Client: The target is a guanylate cyclase domain-containing protein from Candidatus Cloacimonadota.

Target sequence: MAYIPIKGEMMEKMRLTVGFADLTNYNLLLETIGIEKTYEYLQDIFKIAGDKIIQYGGKIRKYIGDTILFTFENPTNAVEASNEIAGYIKEVGEISLRFKIGIATGEVMLVKLGHPSFVIEDILGNTVNRAARLVKTASEKESGVALDKETQKYLL

Starting minibinder: MSREEKKRRIREVARELAEENPGISDYALILFRHRKRLRRAVMPDGEDDEELREFAVDELKEAVKEQRERQ

Predicted starting complex, target first:
Amino acid sequence: MAYIPIKGEMMEKMRLTVGFADLTNYNLLLETIGIEKTYEYLQDIFKIAGDKIIQYGGKIRKYIGDTILFTFENPTNAVEASNEIAGYIKEVGEISLRFKIGIATGEVMLVKLGHPSFVIEDILGNTVNRAARLVKTASEKESGVALDKETQKYLL
Amino acid sequence: MSREEKKRRIREVARELAEENPGISDYALILFRHRKRLRRAVMPDGEDDEELREFAVDELKEAVKEQRERQ
């Protein structure tokens, strides 16, 4: 067999709205209450955020420590979910935990990625990088949410 | 409506939104909360125009910036 025209399995190009939700004060919490209690709070917070993502029709793609990467087909739904997620603040003593969320819209490619002994499902594209970079901007905003220009245009 | 008339209405709505929301410096939040009102100025005839959408975002950003500078 000379050709493998495998399209549509795990190498699908599509236009998605990508969100990166990064949790504030995770390291401080870990230092203050220890790993076991921190994990319990993380699971609770991940469930609350995940429920909002799913409720608005999004998909959770992966976890990166205290960060959730997610996608939406509808950018308005992504922003609605994100505002609710970022608006949830969990107080643990004097430590405030909340998500800061960068959102970008554009082309991505859904792939299986990695060495044959450890293959993961992942998402590639400049859109993902833009969403990740916007987390810093989101941290400077009262809303906790930052949108790229493409997301802003598609809200109209 | 002509394209120039649409632009004048977009500028007007953007300035109104900025004035109505003086405590919000994040124009993207204003955009989201008031998207329907701004969308009506962008697409009064229902026809999509990507350049007008981009113009509307830019005008709102500028109007909010000008409102902040007056404070």

Consultant: All structures and outcomes here are computed, not measured by experiment.

Client: I'm tempted to drop the variant with Y27->F, R35->E and A56->S. Would I miss a better binder?

Consultant: No, drop it; predicted binding declines sharply. No reliable pose emerges. Originally, the binder's Y27 hydrogen-bonds to the target's Q152, and R35 forms a salt bridge with the target's E80. Removing the hydroxyl and reversing the charge could both hurt, while A56 only grazes the target.

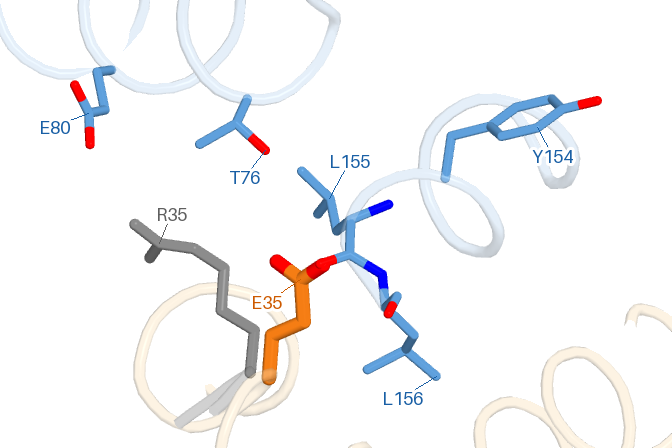
R35->E overlaid on the earlier pose near E80 and L155, with the old side chain gray, the new one orange and target residues blue. Dashes in these pictures mark polar contacts in a single prediction; the description keeps to bonds found in a majority of the models.

Client: True or false: with A28->S, F32->A and V57->L, the binder no longer binds as well.

Consultant: True, it is predicted to bind far less well, with no dependable placement. F32 normally lies against the target's V79, E80 and L155, a surface alanine probably cannot cover. But V57 also touches the target and A28 sits at the edge, so blame cannot be assigned.

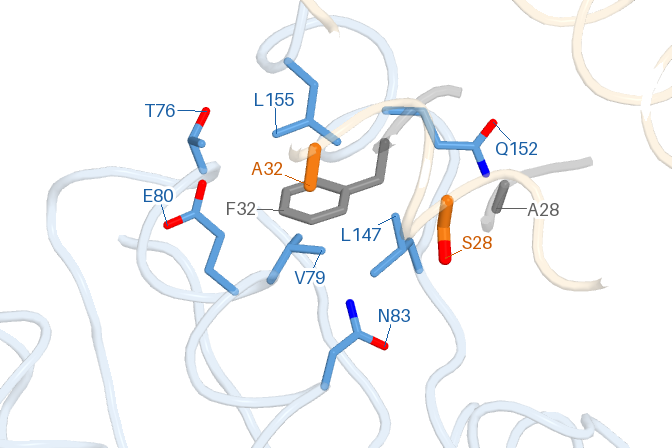
F32->A and A28->S with the target's V79, E80, L147 and L155.

Client: What happens to affinity with L31->H?

Consultant: Predicted affinity falls. Histidine keeps leucine's contacts with the target's Q152, L155 and L156 and adds a hydrogen bond to Q152. However, the binder's Y27 and R39 lose their hydrogen bonds, and L38 leaves the target's L156. A polar ring in this greasy spot seems to unsettle its neighbors.

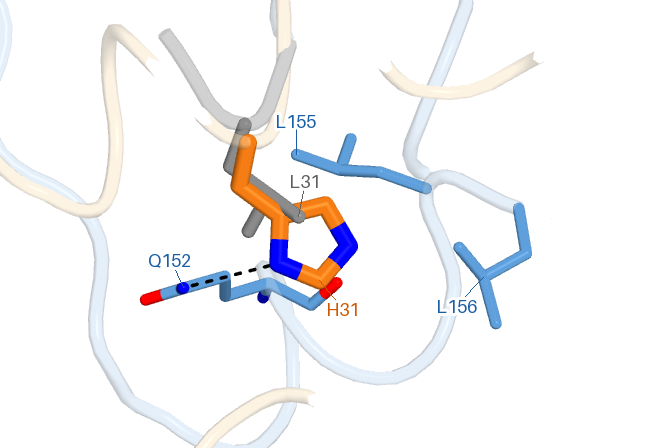
L31->H beside the target's Q152, L155 and L156.

Client: Are L31->M, F32->Y and M43->F together a gain or a loss?

Consultant: A large predicted loss, with no trustworthy pose. L31 and F32, in the binder's second helix, both rest on the target's L155, whereas M43 in the following loop hardly reaches L156. The replacements remain largely hydrophobic, so exact shape may matter.

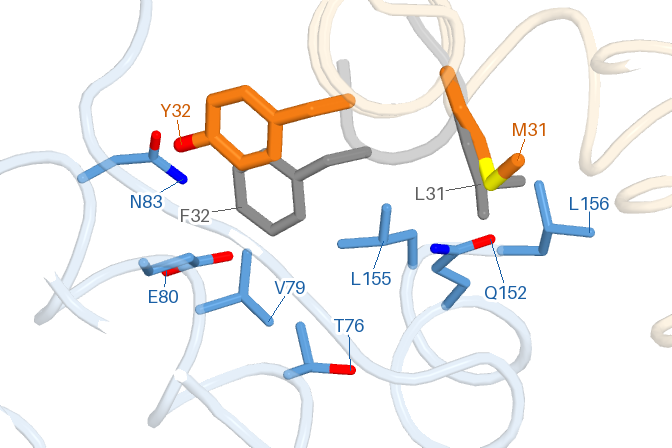
F32->Y and L31->M near the target's V79, E80, L155 and L156.

Client: Does L29->A sacrifice binding strength?

Consultant: No, predicted strength improves, and this becomes the working design. Position 29, in the second helix, has no lasting target contact with either side chain, and the binder's L31 even loses touch with the target's L155. The contacts don't explain the gain.

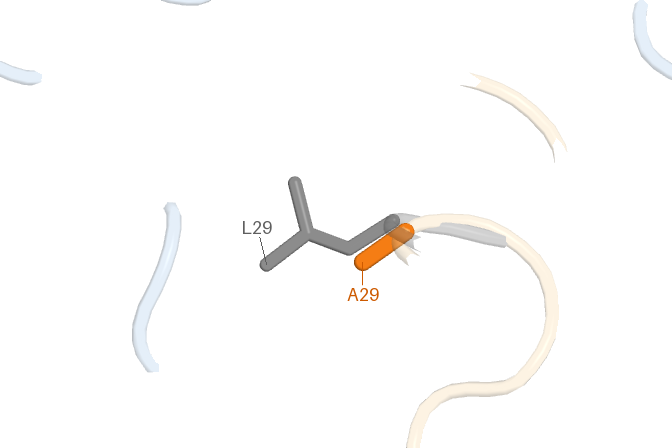
L29->A, with no target residue close enough to draw.

Client: Do D26->N, A28->D and E50->K disrupt association?

Consultant: Yes, modelled association is badly disrupted. The salt bridge to the target's K141 passes from the binder's D26 to D28, while N26 hydrogen-bonds to K141 and S143. E50 had paired with the target's K153 and hydrogen-bonded to Y154; K50 scarcely meets K153. Charge repulsion there, or the cost of crowding D28 against the target, may outweigh the new bonds.

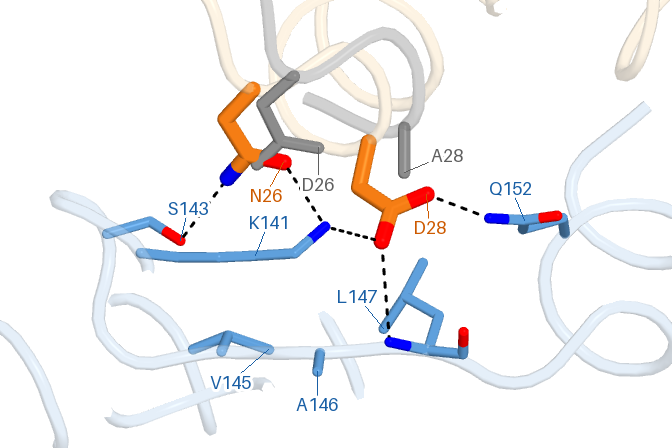
A28->D and D26->N near the target's K141, S143, L147 and Q152.

Client: Would dropping the variant with L31->A, F32->L and E50->R mean missing a better binder?

Consultant: No, predicted binding declines steeply. The binder shifts: A31 reaches only the target's L155, L32 moves from V79 and E80 toward N83 and V145, and R50 loses K153. The binder's Y27 also leaves the target's Q152. Smaller hydrophobic side chains and a reversed charge may together undo the original seating.

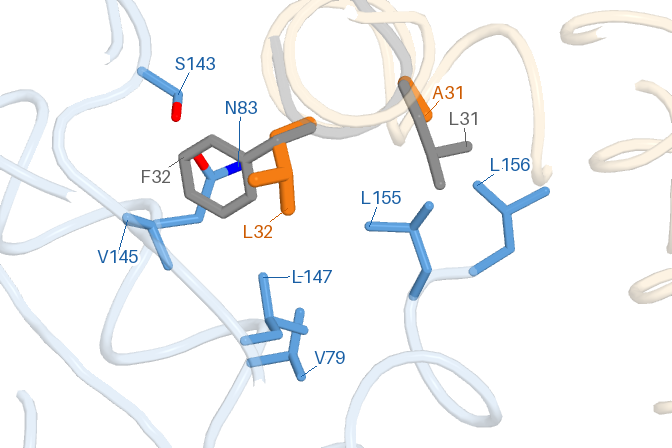
F32->L and L31->A near the target's N83, V145 and L155, with the old binder overlaid on the new pose.

Client: True or false: L38->M, E50->L and V57->T weaken binding.

Consultant: True, the prediction is much weaker, without a credible pose. In the working design, L38 touches the target's L156, E50 pairs with K153, and V57 lies against K149 and Q152. Losing the charge pair or making position 57 polar could each contribute.

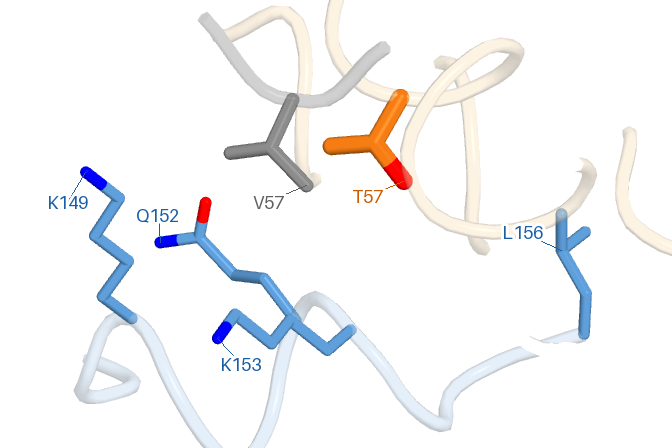
V57->T among the target's K149, Q152, K153 and L156.

Client: What happens to affinity with D26->E, E50->D and F55->Y?

Consultant: Predicted affinity rises, and all three enter the working design. The longer E26 trades a salt bridge with the target's K141 for hydrogen bonds to S143 and the backbone of E142 and S143. D50 keeps its bonds to K153 and Y154 and no longer crowds the target's negative E150, which may help. Position 55 stays off the interface, and the binder's R35 loses its salt bridge. No change can claim the credit alone.

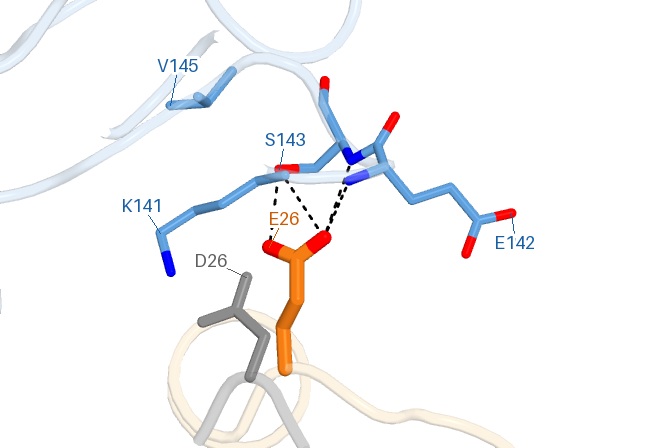
D26->E beside the target's K141, E142 and S143.

Client: Is the variant with R35->K, M43->Q and R53->Q a gain or a loss?

Consultant: A heavy loss in the prediction, which finds no convincing pose. R35 had been touching the target's T76, and R53 lay along K153, Y154 and L156, with M43 on the fringe. Shorter side chains may fail to span those surfaces.

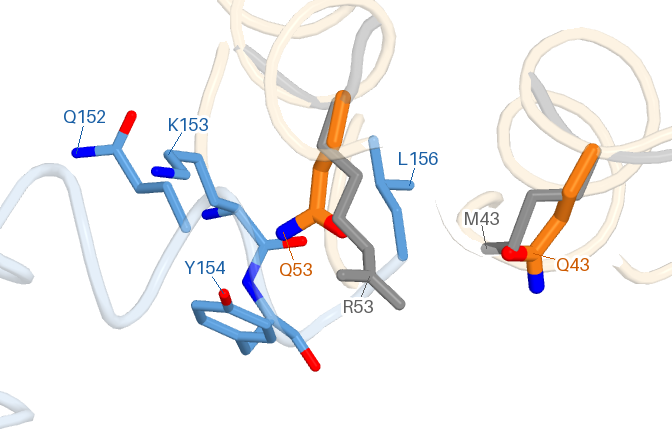
R53->Q and M43->Q overlaid on the earlier pose near the target's K153, Y154 and L156.

Client: Do E26->Y, F32->L and E54->A sacrifice binding strength?

Consultant: Yes, much of the predicted strength goes, and the placement is uncertain. The changes remove the acid bonded to the target's S143, the ring covering T76, V79, E80 and L155, and a salt bridge to K149. Their separate costs are unknown.

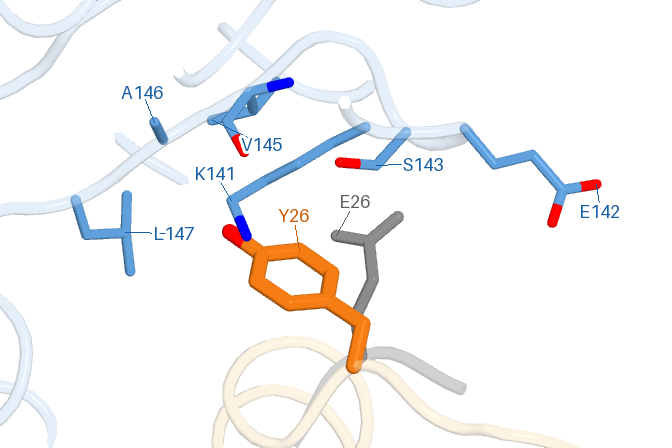
E26->Y overlaid on the earlier pose near the target's K141, E142 and S143.

Client: Does reverting with E26->D disrupt association?

Consultant: No, modelled association is essentially unaffected, and the working design keeps E26. Aspartate gives up the hydrogen bonds to the target's loop but restores the K141 salt bridge, and the binder's R35 pairs with E80 again. Either acid seems suitable, so the earlier gain probably owed more to D50 or Y55.

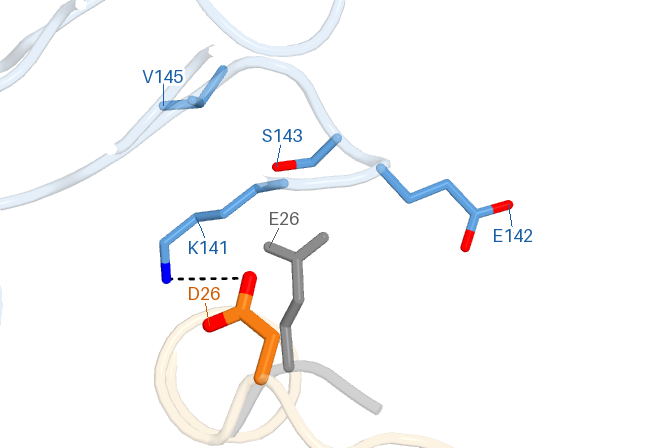
E26->D beside the target's K141, E142 and S143.

Client: I'm tempted to drop E62->Q. Would I miss a better binder?

Consultant: No, it is predicted to bind about the same, so E62 stays. Neither side chain at this spot in the third helix holds any contact with the target, which probably explains the indifference.

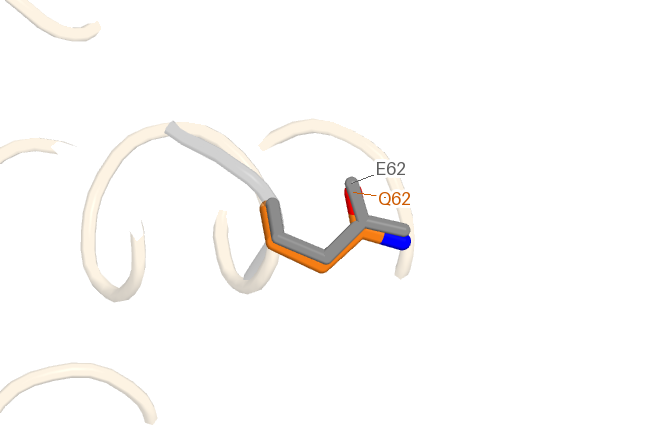
E62->Q, with no target residue within drawing range.

Client: True or false: with E54->I, binding falls below that of the working design.

Consultant: True, it is expected to bind less well. Isoleucine still touches the target's K153 but loses glutamate's salt bridge to K149, and the binder's D50 and R53 lose contact with the target's Y154. A short, nonpolar branch seems poorly suited to this charged surface.

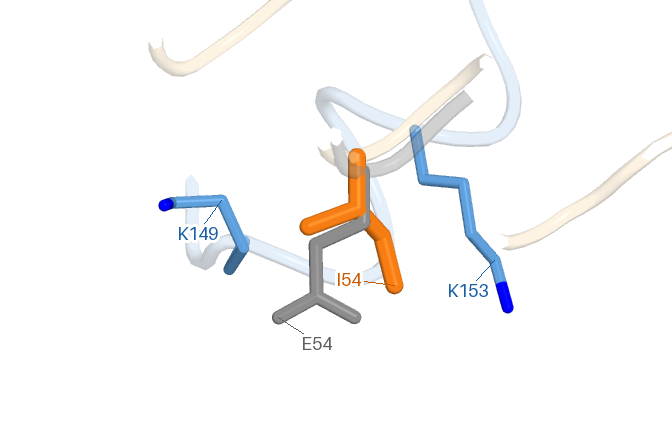
E54->I beside the target's K149 and K153.

Client: What happens to affinity with R35->S, R39->T and E54->V?

Consultant: Predicted affinity falls a long way, and no pose is reliable. R39 had hydrogen-bonded to the backbone of the target's L155 and L156, at its chain end, which threonine probably cannot reach. Position 35's contact with T76 and position 54's with K149 may go too.

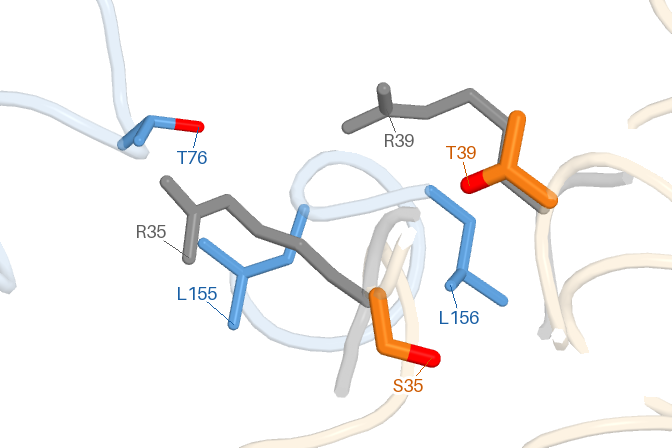
R39->T and R35->S overlaid on the earlier pose near the target's T76, L155 and L156.

Client: Do A28->K, L31->Q and R53->H amount to a gain or a loss?

Consultant: A major predicted loss, leaving the binding mode unresolved. Lysine adds bulk where A28 just brushes the target's L147, glutamine puts a polar group against L155 and L156, and histidine shortens the side chain lying along K153 and Y154. Any of these could be responsible.

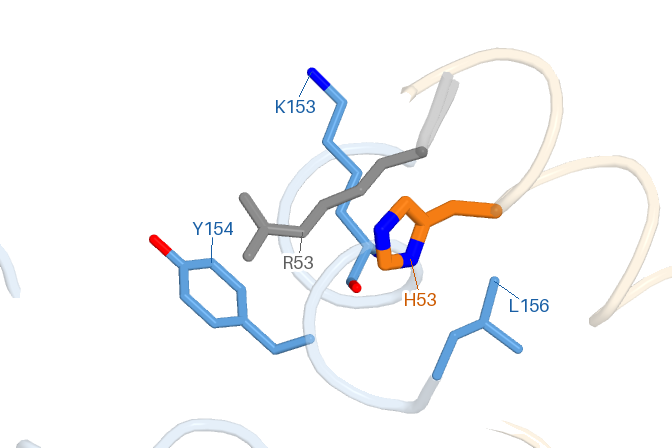
R53->H near the target's K153, Y154 and L156.

Client: Do E26->K, F32->M and A56->S sacrifice binding strength?

Consultant: Yes, severely in the prediction, which offers no firm pose. Lysine replaces an acid beside the target's positive K141, and methionine removes the flat ring against V79 and L155. Both look likelier causes than the peripheral change at 56, though none is isolated.

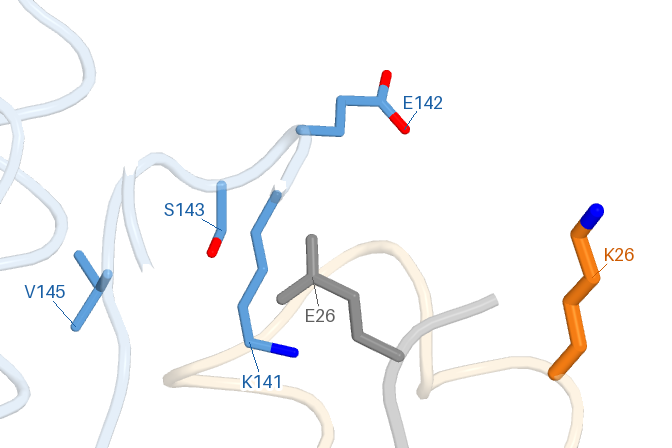
E26->K beside the target's K141, E142 and S143.

Client: Do R53->K, E54->Y and V57->I disrupt association?

Consultant: No, modelled association is promoted, and all three join the working design. K53 gives up the target's Y154 but hydrogen-bonds to the L156 backbone. Y54 replaces the salt bridge with packing along K149 and K153 and a hydrogen bond to E150, so this position need not be acidic. I57 extends valine's contacts with K149 and Q152 to K153 and L156. Fuller coverage of this target helix plausibly explains their joint gain.

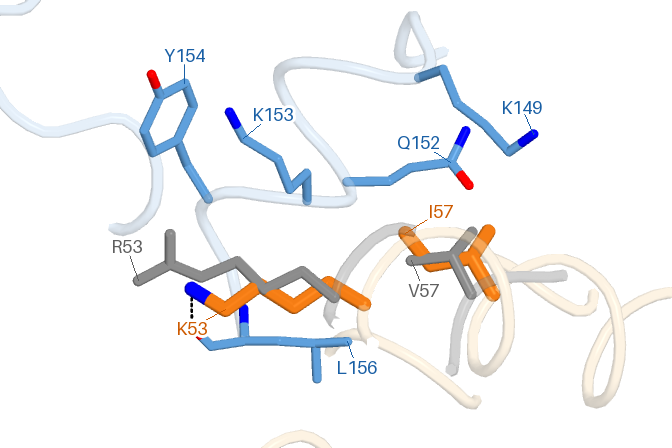
V57->I and R53->K near the target's K149, Q152, K153 and L156.

Client: Which design comes out best overall?

Consultant: That one, which is predicted to bind far better than the start, with a confident interface. It carries D26->E, L29->A, E50->D, R53->K, E54->Y, F55->Y and V57->I.

Final sequence: MSREEKKRRIREVARELAEENPGISEYAAILFRHRKRLRRAVMPDGEDDDELKYYAIDELKEAVKEQRERQ

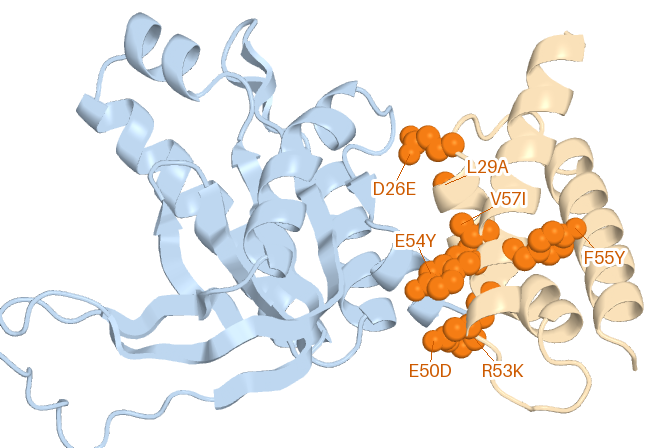
The whole final complex, with the target pale blue, the binder pale orange and side chains that differ from the start as orange spheres.

Client: What does this target want from a binder?

Consultant: The predictions favor a hydrophobic center, with the binder's L31, F32, L38 and I57 covering the target's V79, Q152, L155 and L156. Around it, they favor an acid at 26 for the K141 loop, Y27 for Q152, R35 for E80, and long basic side chains at 39 and 53 for the chain end. Facing the target's K149 and K153, they favor acids at 50 and 58 and a polar-tipped side chain at 54, such as tyrosine. Away from the interface, alanine is preferred to leucine at 29.

They argue against histidine at 31 and isoleucine at 54. On weaker evidence, from combined changes, avoid replacing F32, shortening R35 or R39, enlarging A28, or putting positive charges at 26 or 50.